Designing an antibody against a post-transcriptional regulator

The target is a post-transcriptional regulator from Erysipelotrichaceae, or possibly one domain of it: MNQENIVNDKDVRLALTLKTSQLKREQIKNLTYQQVVKTMKEFVWKQKTVRHVHDAINDIMSLQAATVVAYLSYCAIEKGSSMGLDKIEGVMRGDLDE

The starting antibody Fv, numbered sequentially along its heavy (H:) and light (L:) chains, is: VH: QVQLLQGGAGLLKPSETLSLTCAVYGGSLSDYFVSWIRQPPGKGLEWIGEITPRGTTYYNPSLESRISISVDTSKNQVFLRVRFVTAADTAVYFCSGEKIQPGSLEIMEIWGQGTMVTVSS VL: DIVMTQSPLSLPVTPGEPASISCRSSQSLSDSDGFFDLVWYLQKPGQAPHLLIYLTSFRASGVPGRFSGSGSGTDFTLKISRVEVEDVGVYYCMQYWQSQITFGQGTKLEIK

Predicted complex (target, then binder):
């Protein structure tokens, strides 16, 4: 199973939902499901081939808030180098409520 | 087997402070989201607040000015305090703990036995 | 601030027959591509509530297969395919939204 298809697996979707809820309740008040999915696909799994559902679930359930924040900060910096300041302030203001 | 045991005095006079405890046995408090929920006699469930594994608290806005939830991790206990009680605070008070089992993706949820609290004049 | 509305509030049922309980939220509970965070509890007489269904449709450990949950958006349903005498009690739906927990009013299931 490749990385594009693995996030469609029902158990992987369940893990993504549970982890999103956990991080939202505990550390990142405005965190969305899609932000967690992108953190896994574009940051955690960027240089890693994930072949099995159970490996994907282990990675998701081990995800730390700091990793998500690092990814979102990286994305804001990338957008800032090519976008206006007002958009960066909106992203940073609304999504990191510790 | 993880269990929650509740303690604290259940008979109060108006204006007193309600103090309840919820002790975790067979597991670590730091693994759980712990909530306090109350149920007035013959009525439905009302959420009071929660404390997260990292110690962050959230409270029902209608009660927020009068409540506090705290933890003593060395004793594996969660505490509820409700100040300035009135007859409207008469209820069975429950604590509950929730965690996710990462291997099976199951929510594990345990409840204390409940403590009847009566506020009388 | 989300209001969770259950119907019916009283549900007399003959053992062996199906039962259905509705829960409606005042605001959409959508989370695109994830599962809706809607929970069902049963409180048997004289007991604390216990978890039946989480994330709309997932049965908690030890919950019999006759219980099922469904729904999306604002409308959610708990179904019991064949009611048993042990299913008597008050059923609550519950939602976690914006750091608050909100319960429905409860549905009392009784054997008639």
């Amino acid at each position: 199973m490749n990385q594009e298809n693995i996030v469609n697996d029902k158990d992987v979707r369940l893990a993504l939902t549970l982890k999103t809820s956990q991080l939202k309740r505990e550390q990142i008040k405005n965190l969305t499901y899609q932000q967690v999915v992108k953190t896994m696909k574009e940051f955690v799994w960027k240089q890693k081939t994930v072949r099995h559902v159970h490996d994907a679930i282990n990675d998701i359930m081990s995800l730390q808030a700091a990793t998500v924040v690092a990814y979102l900060s990286y994305c804001a910096i990338e957008k800032g180098s090519s976008m206006g300041l007002d958009k960066i302030e909106g992203v940073m203001r609304g999504d990191l409520d510790e | 087997q993880v269990q929650l045991l509740q303690g604290g005095a259940g008979l109060l006079k108006p204006s007193e402070t309600l103090s309840l405890t919820c002790a975790v046995y067979g597991g670590s408090l730091s693994d759980y989201f712990v909530s306090w929920i109350r149920q007035p006699p013959g009525k439905g469930l009302e959420w009071i607040g929660e404390i997260t594994p990292r110690g962050t608290t959230y409270y029902n806005p209608s009660l927020e000015s009068r409540i506090s939830i705290s933890v003593d991790t060395s004793k594996n206990q969660v505490f509820l305090r409700v100040r300035f009680v009135t007859a409207a605070d008469t209820a069975v008070y429950f604590c509950s703990g929730e965690k996710i089992q990462p291997g099976s993706l199951e929510i594990m949820e345990i409840w204390g036995q409940g403590t009847m609290v009566t506020v009388s004049s | 601030d989300i209001v969770m509305t259950q119907s019916p509030l009283s549900l007399p049922v003959t053992p062996g027959e199906p039962a259905s309980i509705s829960c409606r939220s005042s605001q959409s509970l959508s989370d695109s591509d994830g599962f809706f965070d809607l929970v069902w509890y049963l409180q048997k007489p004289g007991q604390a509530p216990h978890l039946l269904i989480y994330l709309t449709s997932f049965r908690a450990s030890g919950v019999p297969g006759r219980f099922s949950g469904s729904g999306s958006g604002t409308d959610f349903t708990l179904k019991i395919s064949r009611v048993e005498v042990e299913d008597v009690g008050v059923y609550y739906c519950m939602q976690y939204w914006q750091s608050q927990i909100t319960f429905g009013q409860g549905t009392k299931l009784e054997i008639k």

All structures and outcomes here are computed predictions, and none has been tested by experiment.

L:Gly34, in CDR-L1, only grazes the target's Arg13, Thr17 and Tyr33. What happens when L:G34R puts a long, positive side chain there?

Prediction: The design ranks lower than the start, which remains the running best. The arginine lies against the target's Tyr33 but brings its charge near Arg13, and neighbouring L:Asp33 loses its hydrogen bond to the target's Gln34. Repulsion and crowding are plausible causes.

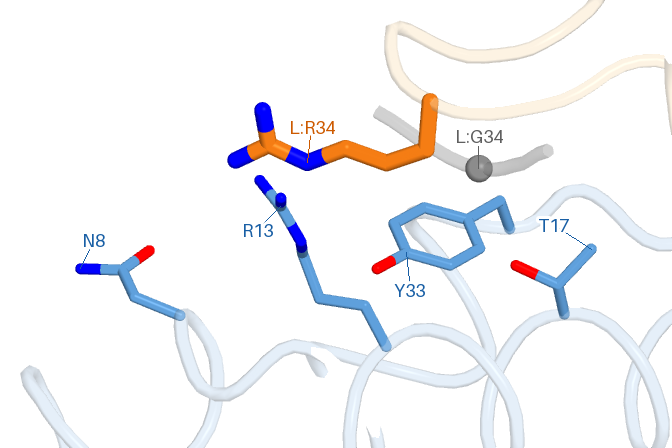
L:G34R near the target's Arg13, Thr17 and Tyr33, with the old side chain gray, the new one orange and target residues blue. Dashes in these pictures mark polar contacts in a single prediction; the description keeps to bonds found in a majority of the models.

H:Tyr58, in CDR-H2, rests against the target's Arg25 and hydrogen bonds to its backbone. How does the larger ring of H:Y58W fare?

Prediction: It ranks far lower, and the model cannot place the antibody with confidence. Tryptophan may be too bulky here, or unable to offer the same hydrogen bond.

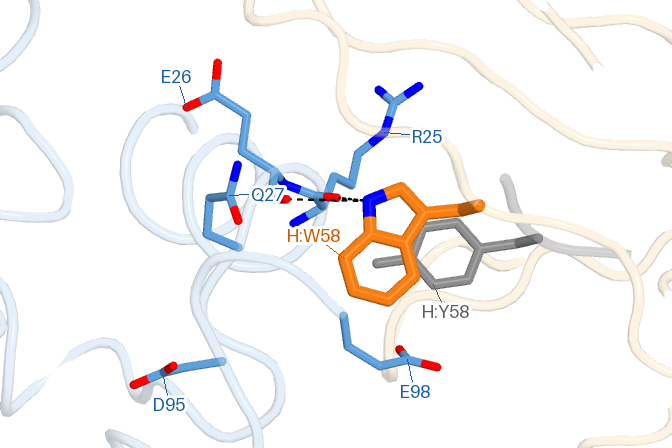
H:Y58W with the target's Arg25, Glu26 and Gln27.

H:Leu105, in CDR-H3, nestles among the target's Leu14, Ala15, Leu18, Ile57 and Met61. What does H:L105F do on this hydrophobic patch?

Prediction: The modelled interface deteriorates sharply, leaving no reliable pose. Both side chains are nonpolar, so shape is the likely issue: a flat, rigid ring may not fit where branched leucine does.

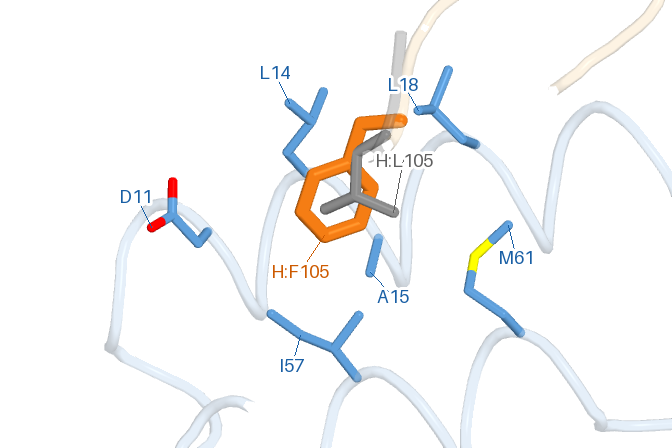
H:L105F among the target's Leu14, Ala15, Leu18, Ile57 and Met61.

In the same loop, H:Ile100 leans on the target's Leu18. What follows from making it small and polar with H:I100S?

Prediction: The design is much less likely to bind, by the model, and its placement is uncertain. Serine presumably cannot cover Leu18 as isoleucine does.

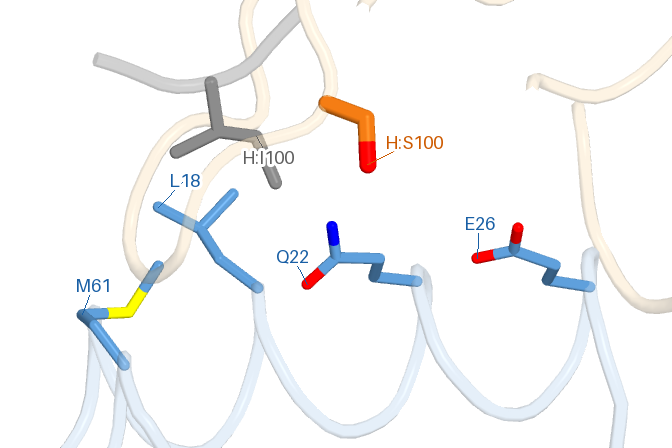
H:I100S laid onto the earlier design's pose, with the target's Leu18, Gln22, Glu26 and Met61.

And what if H:I100F replaces that isoleucine beside the target's Leu18 with something larger and still nonpolar?

Prediction: This also ranks far lower, with no dependable pose. Taken with serine, it suggests that the position needs both hydrophobicity and roughly isoleucine's size and shape.

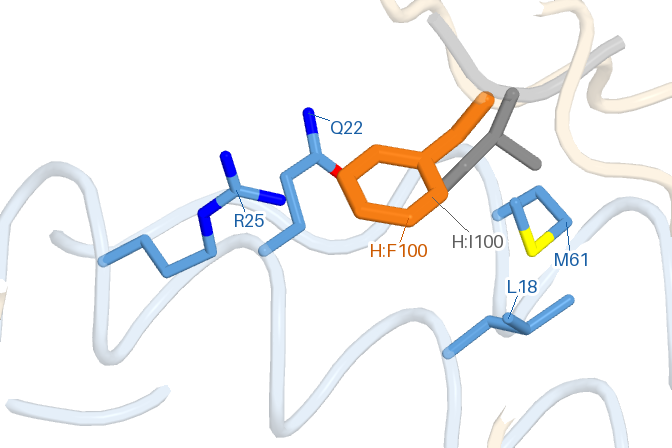
H:I100F with the target's Leu18, Gln22, Arg25 and Met61.

L:Phe58, in CDR-L2, lies against the target's Lys10 and Leu14. What is the effect of L:F58W?

Prediction: A weaker binder is expected. Tryptophan keeps Leu14 but loses Lys10, while L:Phe35 slips off Leu14 and some polar and packing contacts elsewhere disappear. The wider ring may nudge the antibody out of position.

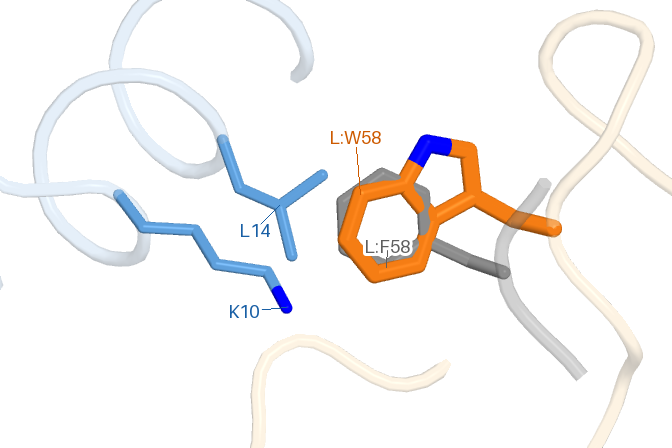
L:F58W beside the target's Lys10 and Leu14.

L:Phe35, in CDR-L1, covers the target's Arg13, Leu14 and Thr17, and its backbone hydrogen bonds to Thr17. How does a negative charge, L:F35E, do here?

Prediction: The mutation is predicted to be harmful. Glutamate forms a salt bridge with the target's Lys24 but gives up all of the phenylalanine's contacts. An ion pair apparently does not repay the loss of a ring lying along the helix.

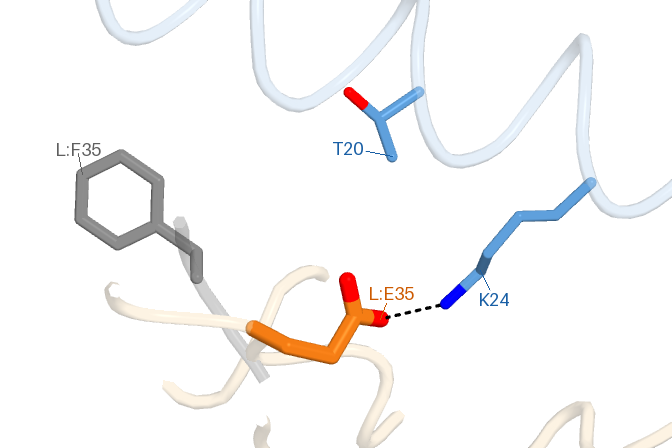
L:F35E with the target's Thr20 and Lys24, the old binder laid onto the new pose.

L:Asp33 hydrogen bonds through its backbone to the target's Arg13 and Tyr33, touches the Tyr33 side chain, and also hydrogen bonds to Gln34. Where does L:D33Y leave the design?

Prediction: Far below the running best, without a trustworthy pose. A bulky ring may disrupt this polar network, and the mutation also removes a negative charge near the target's Arg13.

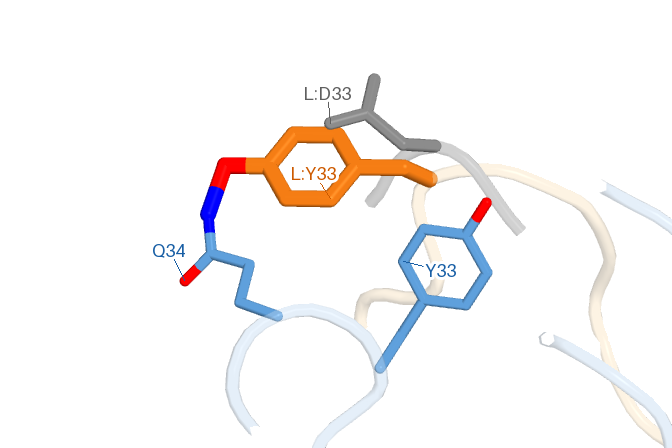
L:D33Y with the target's Tyr33 and Gln34.

H:Glu98, in CDR-H3, forms a salt bridge with the target's Arg25, while L:Gly34 just brushes the target's Arg13, Thr17 and Tyr33. What comes of combining H:E98I and L:G34L?

Prediction: The design is expected to be a much weaker binder, and the model settles on no convincing pose. Isoleucine cannot make the salt bridge, and leucine may crowd CDR-L1, but the blame cannot be divided between them.

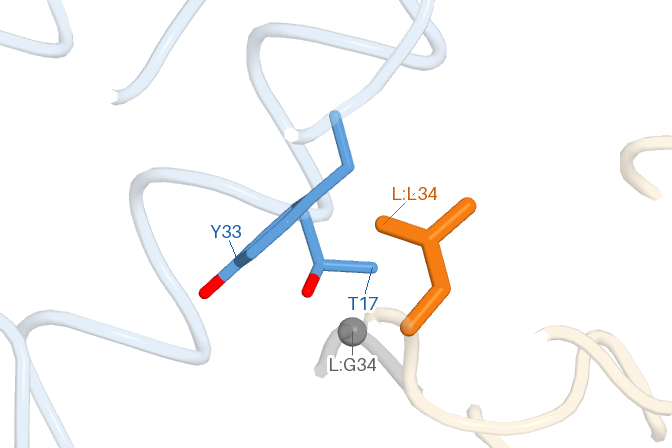
L:G34L with the target's Thr17 and Tyr33.

L:Ser32 sits at the fringe of the target's Tyr33 and Gln34. What does L:S32Y change?

Prediction: It ranks lower. The ring makes only glancing contact with Tyr33. L:Asp33 gains a salt bridge to the target's Arg13 but loses its bond to Gln34, and L:Phe58 leaves Lys10. The added bulk seems to shift the loop while gaining little packing.

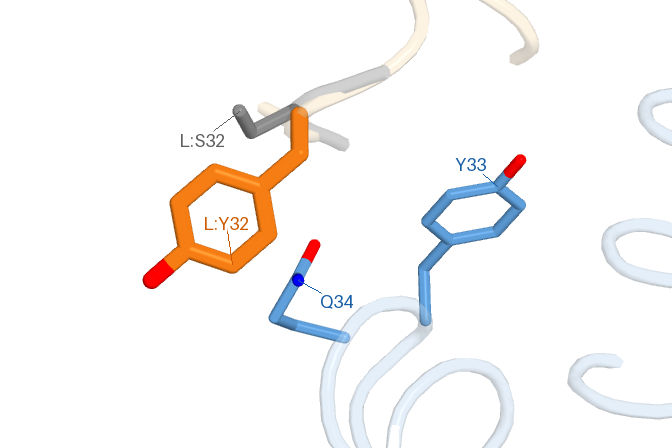
L:S32Y near the target's Tyr33 and Gln34.

Return to L:Gly34 and its faint contact with the target's Arg13, Thr17 and Tyr33. What about adding just a methyl group, with L:G34A?

Prediction: The modelled interface improves, and this design becomes the running best. Alanine packs against the target's Tyr33, and L:Tyr96 gains a hydrogen bond to the target's Arg25. A methyl probably fills a small gap without arginine's charge or bulk, and may also steady the loop.

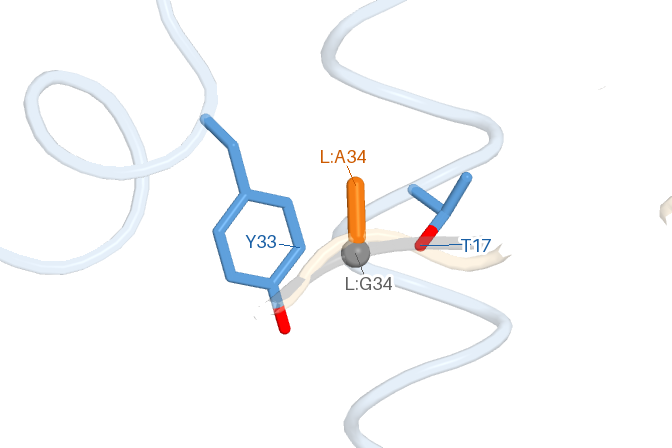
L:G34A with the target's Thr17 and Tyr33.

H:Tyr58 still lies on the target's Arg25 and bonds to its backbone, whereas H:Gln101, in CDR-H3, has no lasting target contact. How do H:Y58N and H:Q101R fare together?

Prediction: The design ranks higher, and both mutations join the running best. Asparagine keeps the backbone hydrogen bond without the ring's packing, and H:Arg101 finds no stable partner on the target. H:Thr56 now touches the target's Glu26 and L:Phe35 reaches Lys10, although H:Pro53 leaves Glu26 and L:Tyr96 leaves Arg25. Given the tryptophan result, the hydrogen bond may matter more than a ring at H:58, but neither mutation can be credited alone.

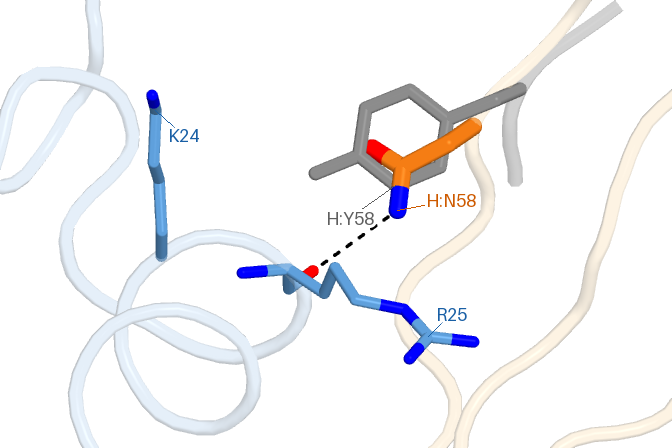
H:Y58N with the target's Lys24 and Arg25.

L:Phe36, in CDR-L1, makes no persistent contact with the target. What effect, if any, does L:F36D have?

Prediction: A stronger binder is expected, so the running best takes on this mutation too. Aspartate does not engage the target either, but L:Ala34 now packs on the target's Thr17 and L:Tyr96 returns to Arg25. The effect may come through loop shape, as no direct contact explains it.

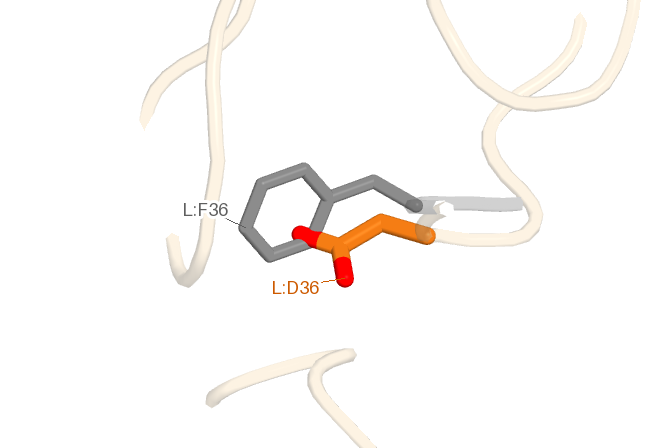
L:F36D, with no target residue close enough to be drawn.

L:Tyr96, in CDR-L3, rests on the target's Arg25. What happens with L:Y96R?

Prediction: The mutation is predicted to be harmless but brings no gain, and the running best stands. Arginine holds no steady contact with the target, suggesting that the tyrosine's packing is dispensable.

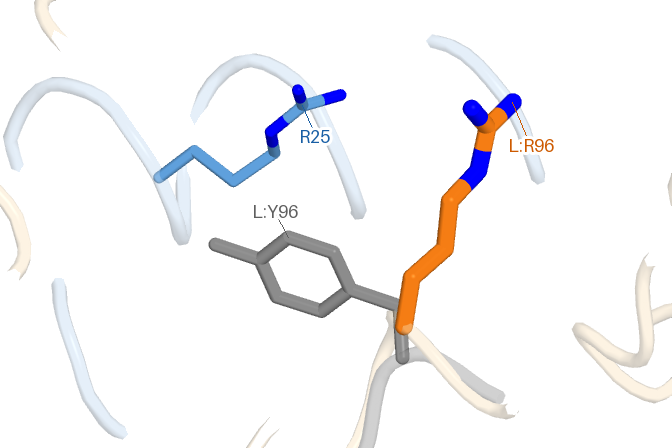
L:Y96R with the target's Arg25.

In the running best, L:Asp33 touches the target's Tyr33 and bonds through its backbone to Arg13. How does the longer acid of L:D33E compare?

Prediction: It ranks about level and is not kept. Glutamate preserves those contacts and adds a hydrogen bond to the target's Gln34, without evident benefit. The position seems to accept either acid, unlike tyrosine.

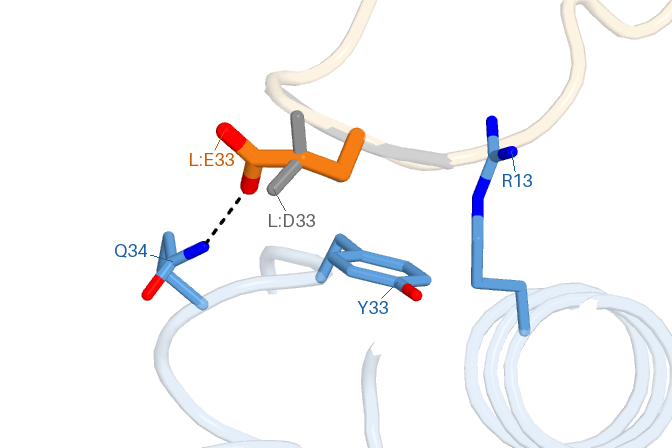
L:D33E with the target's Arg13, Tyr33 and Gln34.

H:Thr56, in CDR-H2, touches the target's Glu26 and bonds to its backbone. L:Phe35 now spans the target's Lys10, Arg13, Leu14 and Thr17. What do H:T56R and L:F35Y do as a pair?

Prediction: The modelled interface is essentially no better or worse, and neither is carried forward. Arginine repeats threonine's contacts without forming a salt bridge. Tyrosine trades packing on Lys10 for a hydrogen bond to its backbone and keeps the rest. Both look tolerated, though opposing effects could cancel.

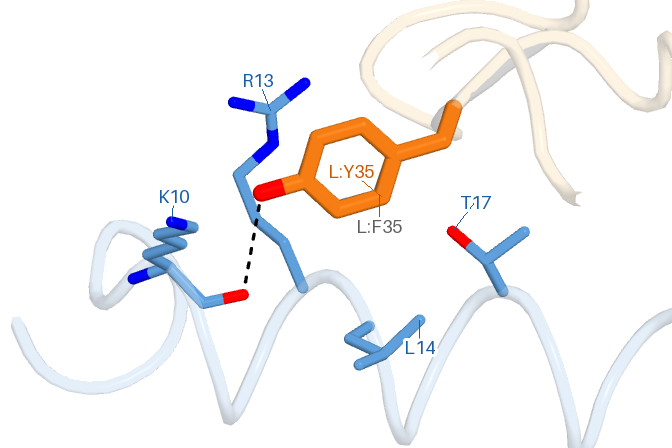
L:F35Y with the target's Lys10, Arg13, Leu14 and Thr17.

The best design overall carries L:G34A, H:Y58N, H:Q101R and L:F36D. It ranks far higher than the start, and its interface is predicted with confidence: VH: QVQLLQGGAGLLKPSETLSLTCAVYGGSLSDYFVSWIRQPPGKGLEWIGEITPRGTTNYNPSLESRISISVDTSKNQVFLRVRFVTAADTAVYFCSGEKIRPGSLEIMEIWGQGTMVTVSS VL: DIVMTQSPLSLPVTPGEPASISCRSSQSLSDSDAFDDLVWYLQKPGQAPHLLIYLTSFRASGVPGRFSGSGSGTDFTLKISRVEVEDVGVYYCMQYWQSQITFGQGTKLEIK

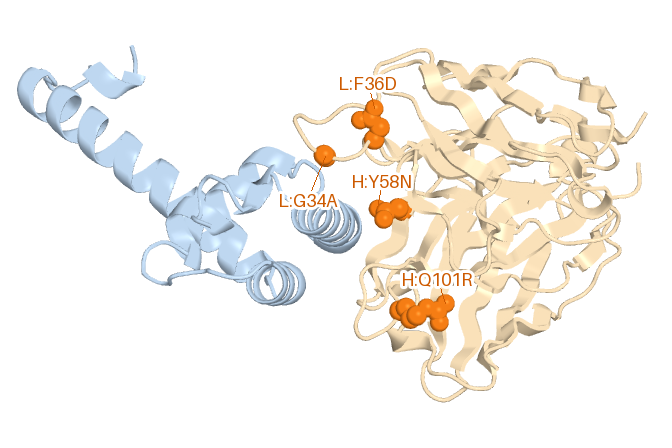
The whole final complex, with the target pale blue, the antibody pale orange and side chains that differ from the start as orange spheres.

So what does this target want from a binder? The predictions favor branched, nonpolar side chains on its hydrophobic patch around Leu14, Leu18, Ile57 and Met61: leucine at H:105 and isoleucine at H:100, supported by H:Ile107 and L:Leu55. Alongside, they favor an aromatic ring at L:35 and phenylalanine at L:58, lying on the target's Lys10 and Leu14.

The target's Arg25 is met by salt bridges from H:Glu50 and H:Glu98, worth keeping though neither was tested alone, and by a hydrogen bond from H:58 to its backbone, for which asparagine suffices. H:Arg54 and H:Thr56 hold the neighbouring Glu26. Near the target's Arg13 and Tyr33, the predictions favor an acid at L:33 and a small alanine at L:34, with aspartate at L:36 helping indirectly.

They disfavor larger rings at H:58 and L:58, new rings at H:100, H:105, L:32 and L:33, a positive charge at L:34, and trading the nonpolar packing of H:100 or L:35 for a small polar or acidic side chain.